# Fitting a minibinder to Cx9C motif-containing protein 4

The surface this binder covers on bovine Cx9C motif-containing protein 4 is mostly helical, with hydrophobic side chains set among polar and charged ones. The binder is a 94-residue minibinder built from helices and strands.

Target sequence: MPQKDPCQKQACEIQKCLQANNYMESKCQAVIEELRKCCARYPKGRSLICSGFEKEEEEKQTLKCTPQ

Starting binder: SLYNYLFQVIILGASDKRVEEALRIVERVAKKFKGVRLVVLAKGNDYAITVIVRRASDRTVQELMKEIFENLEEFIRRNPDIDIYIIPIRKLPN

The predicted pose of the binder on its target:
Amino acid sequence: MPQKDPCQKQACEIQKCLQANNYMESKCQAVIEELRKCCARYPKGRSLICSGFEKEEEEKQTLKCTPQ
Amino acid sequence: SLYNYLFQVIILGASDKRVEEALRIVERVAKKFKGVRLVVLAKGNDYAITVIVRRASDRTVQELMKEIFENLEEFIRRNPDIDIYIIPIRKLPN
Repeated sequence: MPQKDPCQKQACEIQKCLQANNYMESKCQAVIEELRKCCARYPKGRSLICSGFEKEEEEKQTLKCTPQ
Repeated sequence: SLYNYLFQVIILGASDKRVEEALRIVERVAKKFKGVRLVVLAKGNDYAITVIVRRASDRTVQELMKEIFENLEEFIRRNPDIDIYIIPIRKLPN
């Protein structure tokens, strides 16, 4: 079956991590961050898997007034 | 906020009736939990269930994720051509 989503592998790793850790999201932050990194590499709308991060990215940009 | 949950569905193109069964399962689970928002996007046989957490404790998120996976297990077994991705995202509270 051809791979359709560019970040499918990272999403599968999240599922594996959750199942291995009794669904404790806090233990899977590293693999969730890898998905976030994958999603940042592609244009908005390219990946179905990345839709939630695309919404978070928009909120982050509108709140980007913190000290730098 | 007093809101218990927000369930949002977005269909991206042609989908079959099986997506409606998956949505009903996810909605029944989501109704039990506070402080979460579920966004379901479906395109063909690929379903992305994004679980956006704003006010829920780690335990609540753990139980929600467990229940989503467990309640979809039979559906996934019956429909091996459907790929379901369940993706938790935690956002900072207001």

All structures and outcomes here come from computational predictions, not measurements. Each variant is made from, and compared with, the best design so far, called the reference.

## Q62I

Binder Gln62, on helix 2, hydrogen-bonds to the backbone of target Asn22 and rests against Tyr23 and Met24. Can isoleucine take its place?

Result: The substitution is predicted to destabilize the complex greatly, leaving no reliable pose. Isoleucine branches close to the backbone, which may fit this helical site poorly. The starting design remains the reference.

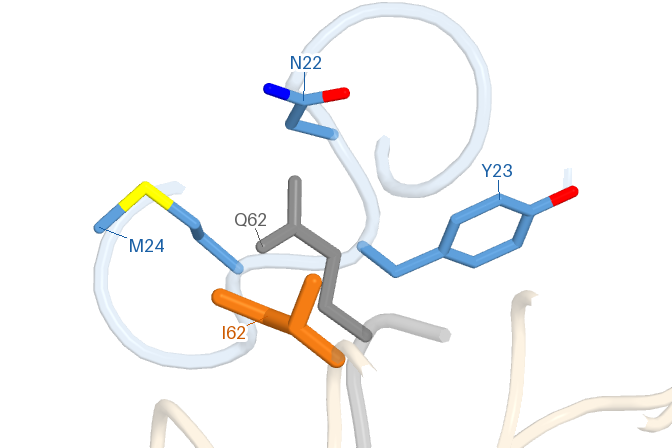
Close-up of Q62I, with the old side chain gray, the new one orange, and target Asn22, Tyr23 and Met24 blue. Only one of the repeated predictions is pictured each time, with dashes for its possible hydrogen bonds; the text goes by what most predictions agree on, which may be fewer bonds.

## D46S, R54K, E67L and F69W

Binder Asp46 grazes target Leu48, and binder Arg54 forms a salt bridge with target Glu59. On the binder's helix 2, Glu67 has no lasting contact, while Phe69 lies against target Gln15, Leu18, Gln19 and Tyr23. What does replacing all four do?

Result: Slight destabilization is predicted, so the reference stands. Lys54 loses the salt bridge, and Trp69 reaches only target Gln15 and Tyr23. Either loss could contribute.

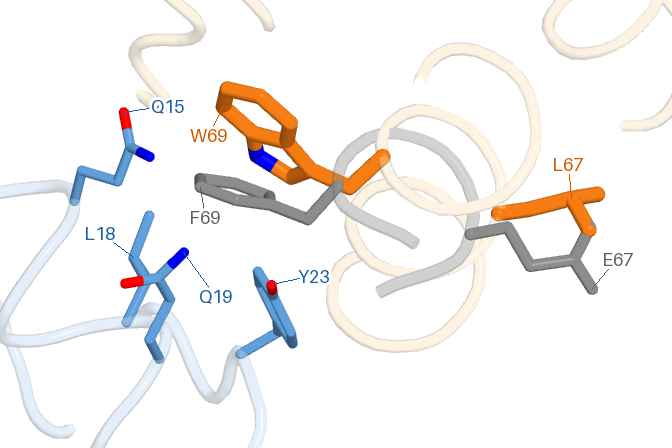
F69W and E67L, with target Gln15, Leu18, Gln19 and Tyr23.

## V39L, Y47I, F69R and I89V

Binder Val39 and Tyr47 brush target Lys55 and Leu48, respectively. Binder Phe69 covers the target's Tyr23 patch, and binder Ile89 meets target Gly52 and Phe53. How does this combination fare?

Result: It is predicted to destabilize the complex severely and is dropped. With no dependable pose, the contacts cannot show which substitution is responsible.

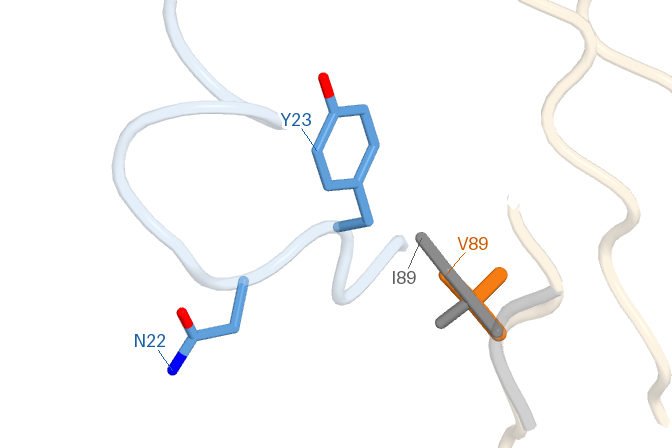
I89V, with the old binder laid onto the new pose, and target Asn22 and Tyr23.

## Y47I

Binder Tyr47, on strand 3, only skims target Leu48. Does changing it alone to isoleucine matter?

Result: Y47I is predicted to stabilize the complex and enters the reference. Ile47 still just skims Leu48, while binder Val39 and Ile52 gain contacts with target Lys55 and Glu56. The benefit may be indirect, since the local contacts do not explain it.

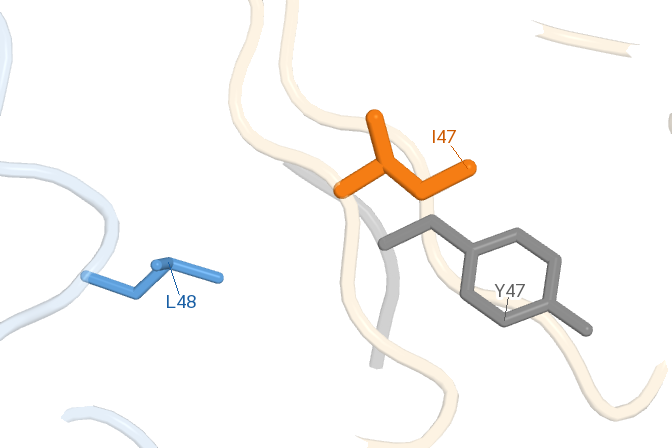
Y47I beside target Leu48.

## M65K, P88M, I89F and K91Y

Binder Met65 lightly touches target Leu18 and Tyr23. On binder strand 4, Pro88 sits against target Leu18 and Glu25, Ile89 meets target Phe53, and Lys91 grazes target Glu56. What follows from a new charge and a reshaped strand?

Result: A large destabilization is predicted, with no trustworthy pose, and the variant is discarded. Crowding along the strand or charge near target Leu18 could be responsible.

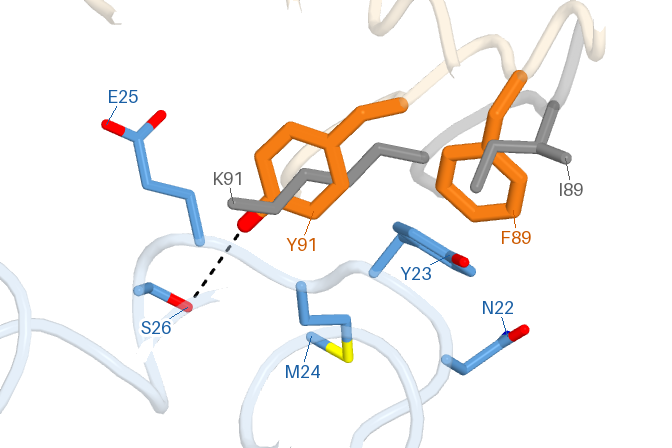
I89F and K91Y, with the old binder laid onto the new pose, and target Asn22 through Ser26.

## R54K and I89S

Binder Arg54 pairs with target Glu59, and binder Ile89 contacts target Phe53. How do lysine and a small, polar serine compare?

Result: Predicted stability is about the same, and the reference is kept. The salt bridge disappears, while Ser89 still touches Phe53 and adds a backbone hydrogen bond to target Arg36. Gains and losses may cancel.

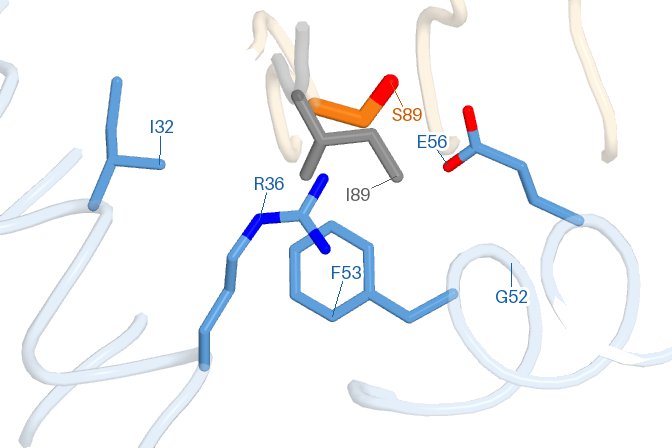
I89S among target Ile32, Arg36, Gly52, Phe53 and Glu56.

## F69R

The ring of binder Phe69 contacts target Gln15, Leu18, Gln19 and Tyr23. What if arginine here is the only change?

Result: F69R is predicted to destabilize the complex sharply and is not kept. No reliable pose emerges, suggesting that, in this version of the binder, a charge is hard to accommodate against the partly hydrophobic patch.

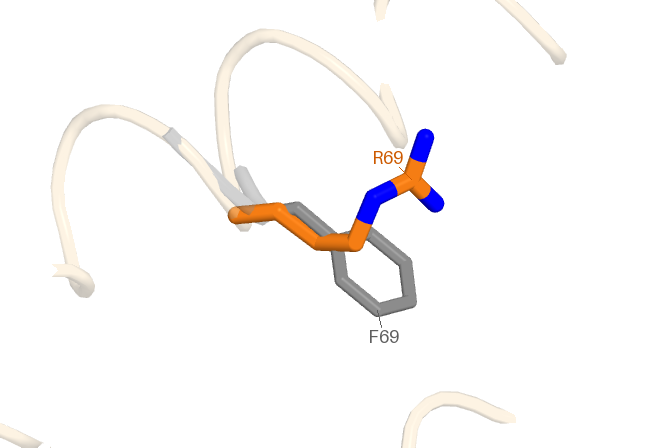
F69R, with the old binder laid onto the new pose.

## L41F and F69L

Binder Leu41, on strand 2, touches target Leu48 and Ser51, while binder Phe69 occupies the target's Tyr23 patch. What happens when they exchange side chains?

Result: The pair is predicted to stabilize the complex slightly, giving a new reference. Phe41 keeps the old contacts and adds target Gly52 and Lys55. Leu69 retains only Tyr23, but binder Met65 settles against target Leu18 and Tyr23. The added packing may outweigh what is lost.

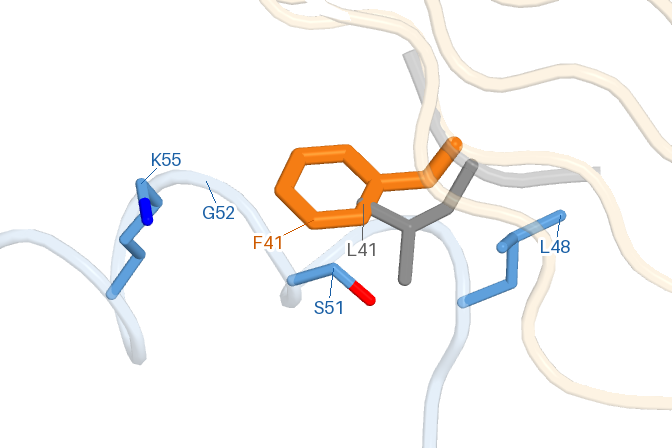
L41F with target Leu48, Ser51, Gly52 and Lys55.

## Q62R

Binder Gln62 hydrogen-bonds to the target's Asn22 backbone and touches its Tyr23. How does arginine behave here?

Result: The modelled complex is about as stable as before, so glutamine stays. Arg62 lies against both target residues without the hydrogen bond, suggesting that side-chain shape matters more than that bond.

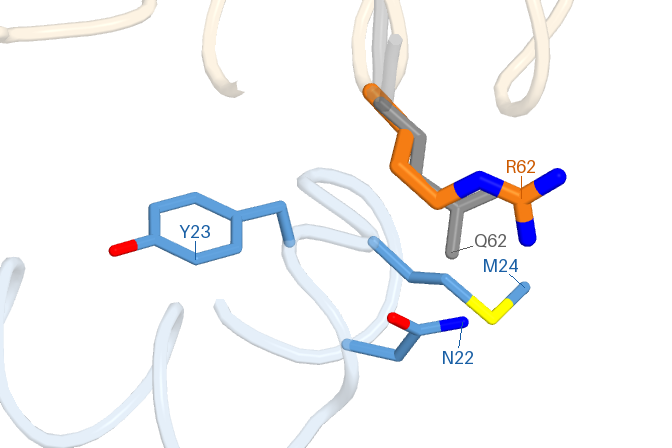
Q62R with target Asn22, Tyr23 and Met24.

## L69R

Binder Leu69 contacts only target Tyr23. With Phe41 now in the binder, what does arginine do at position 69?

Result: The prediction is strong destabilization with no dependable pose, and the reference is unchanged. Phe41 is apparently not enough to make arginine fit.

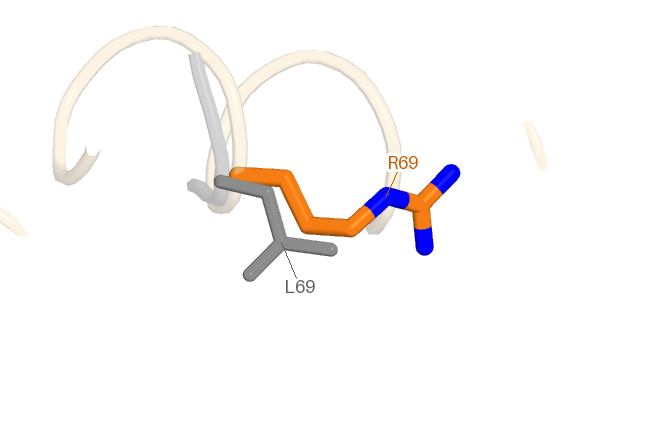
L69R, with the old binder laid onto the new pose.

## D46E, A48Y, M65V and Y85F

Binder Ala48 rests on target Leu48, which binder Asp46 grazes. Binder Met65 touches target Leu18, Tyr23 and Glu25. Binder Tyr85 lies against target Gln8, Ala11 and Ile49, hydrogen-bonding to that glutamine. Where do these four substitutions lead?

Result: Together they are predicted to destabilize the complex greatly and are set aside. Glu46 gains a salt bridge to target Lys4 and Tyr48 reaches target Ile49, but Val65 keeps only target Tyr23, and Phe85 loses its hydrogen bond and Ile49 contact. Bulky Tyr48 may displace strand 4 from Ile49.

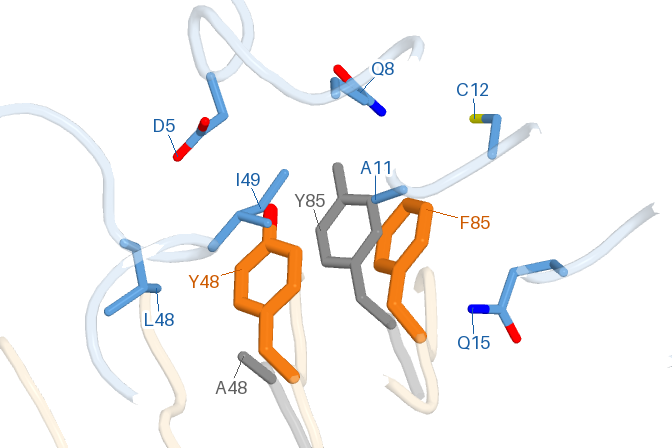
Y85F and A48Y with target Gln8, Ala11, Cys12, Gln15, Leu48 and Ile49.

## F41E and Y85F

Binder Phe41 spans target Leu48, Ser51, Gly52 and Lys55, and binder Tyr85 hydrogen-bonds to target Gln8. What comes of adding a carboxylate and removing a hydroxyl?

Result: This variant is predicted to destabilize the complex and is not retained. Glu41 hydrogen-bonds to target Ser51 and pairs with Lys55 but leaves Gly52. Phe85 keeps its packing without the hydrogen bond. The new polar contacts seem not to repay the losses.

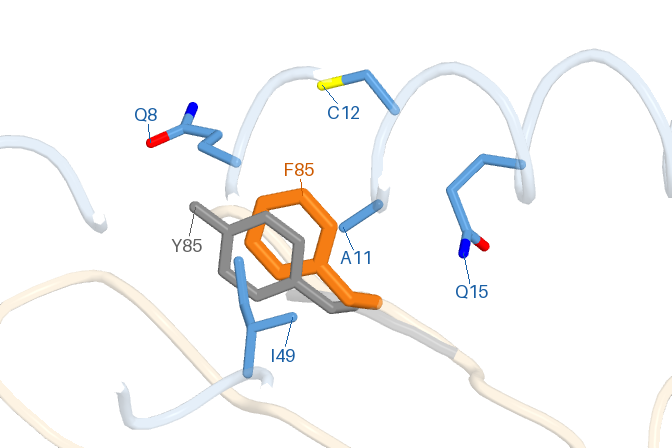
Y85F with target Gln8, Ala11, Cys12, Gln15 and Ile49.

## F41T and Q62W

Binder Phe41 lies along the target helix from Leu48 to Lys55, and binder Gln62 meets target Asn22 and Tyr23. What if the first shrinks and the second grows?

Result: Destabilization is predicted, and the reference holds. Thr41 hydrogen-bonds to target Ser51 but no longer reaches Gly52 or Lys55. Trp62 preserves glutamine's contacts, which points to position 41, although neither substitution is tested alone.

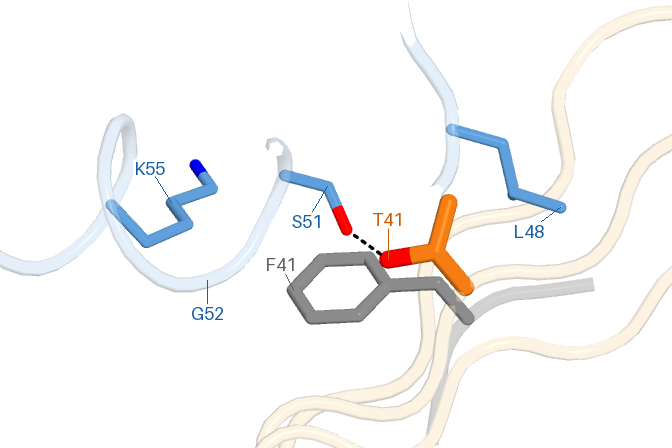
F41T with target Leu48, Ser51, Gly52 and Lys55.

## V39E, A42P, K43D and L69R

On binder strand 2, Val39 touches target Lys55, while Lys43 and, faintly, Ala42 touch target Leu48. Binder Leu69 meets target Tyr23. How do two acidic residues, a proline and an arginine act together?

Result: They are predicted to stabilize the complex greatly, and this variant becomes the reference. The binder shifts on the target. Glu39 forms a salt bridge with target Lys55, Asp43 stays on target Leu48, Pro42 has no lasting contact, and Arg69 lies against target Gln15 and Tyr23.

On strand 1, binder Gln8 now hydrogen-bonds to target Ser51 and the Gly52 backbone, both vacated by binder Phe41. Since L69R alone is strongly disfavored, the strand 2 substitutions probably permit a pose that accommodates it, though none can be credited individually.

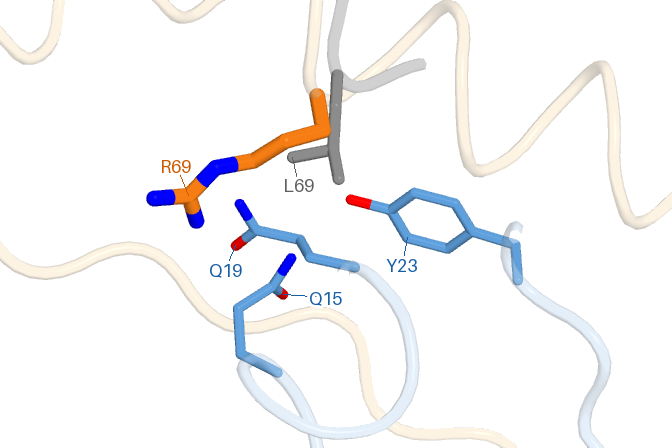
L69R with target Gln15, Gln19 and Tyr23.

## D81E, I84N, I87L and I89L

Binder Asp81, in a loop, makes a backbone hydrogen bond to target Lys4. On binder strand 4, Ile84 grazes target Gln15, Ile87 meets target Ala11, Leu35 and Phe53, and Ile89 touches target Gly52 and Phe53, with a backbone hydrogen bond to Arg36. What do these mostly conservative substitutions do?

Result: They are predicted to destabilize the complex severely and are dropped. Asn84 gains a backbone hydrogen bond to target Gln15, but Glu81 and Leu89 lose theirs, and Leu87 trades target Leu35 and Phe53 for Ile14. Replacing three strand-favoring isoleucines may disturb the strand's fit.

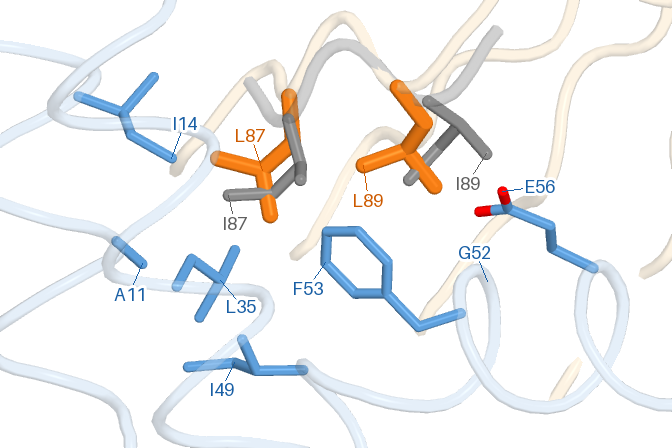
I87L and I89L with target Ala11, Ile14, Leu35, Gly52 and Phe53.

## What this target wants from a binder

The best design carries V39E, L41F, A42P, K43D, Y47I and F69R, the last by way of leucine. Its complex is predicted to be far more stable than the starting one.

Final binder: SLYNYLFQVIILGASDKRVEEALRIVERVAKKFKGVRLEVFPDGNDIAITVIVRRASDRTVQELMKEIRENLEEFIRRNPDIDIYIIPIRKLPN

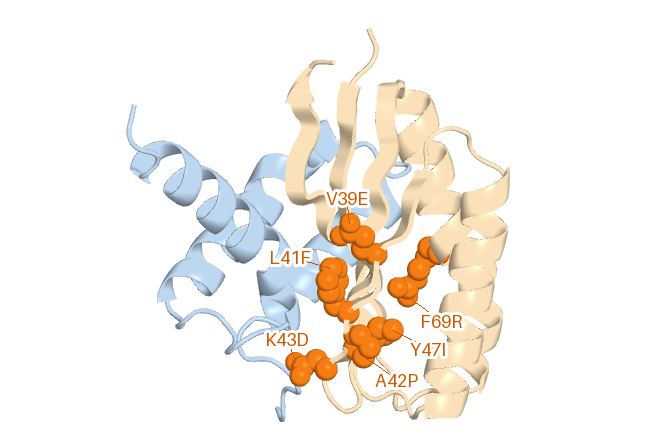
The whole final complex, with the target pale blue, the binder pale orange and side chains that differ from the start as orange spheres.

The predictions favor a largely hydrophobic strand 4 on the binder: Tyr85 packing against and hydrogen-bonding to target Gln8, Ile87 against target Ala11, Leu35 and Phe53, and Pro88 against target Leu18. Binder Ile10 covers target Leu48 and Ile49. Complementary charges surround this core, pairing binder Glu39, Asp83 and Arg90 with target Lys55, Lys4 and Glu59, respectively.

Around target Tyr23, the predictions favor long side chains at binder positions 62, 65, 66 and 69. They argue against isoleucine at 62, arginine at 69 without the accompanying strand 2 substitutions, and extensive rewriting of strand 4. Variants with a polar residue at 41 or phenylalanine at 85 are also disfavored, though those substitutions appear only in combinations, before the pose shifts.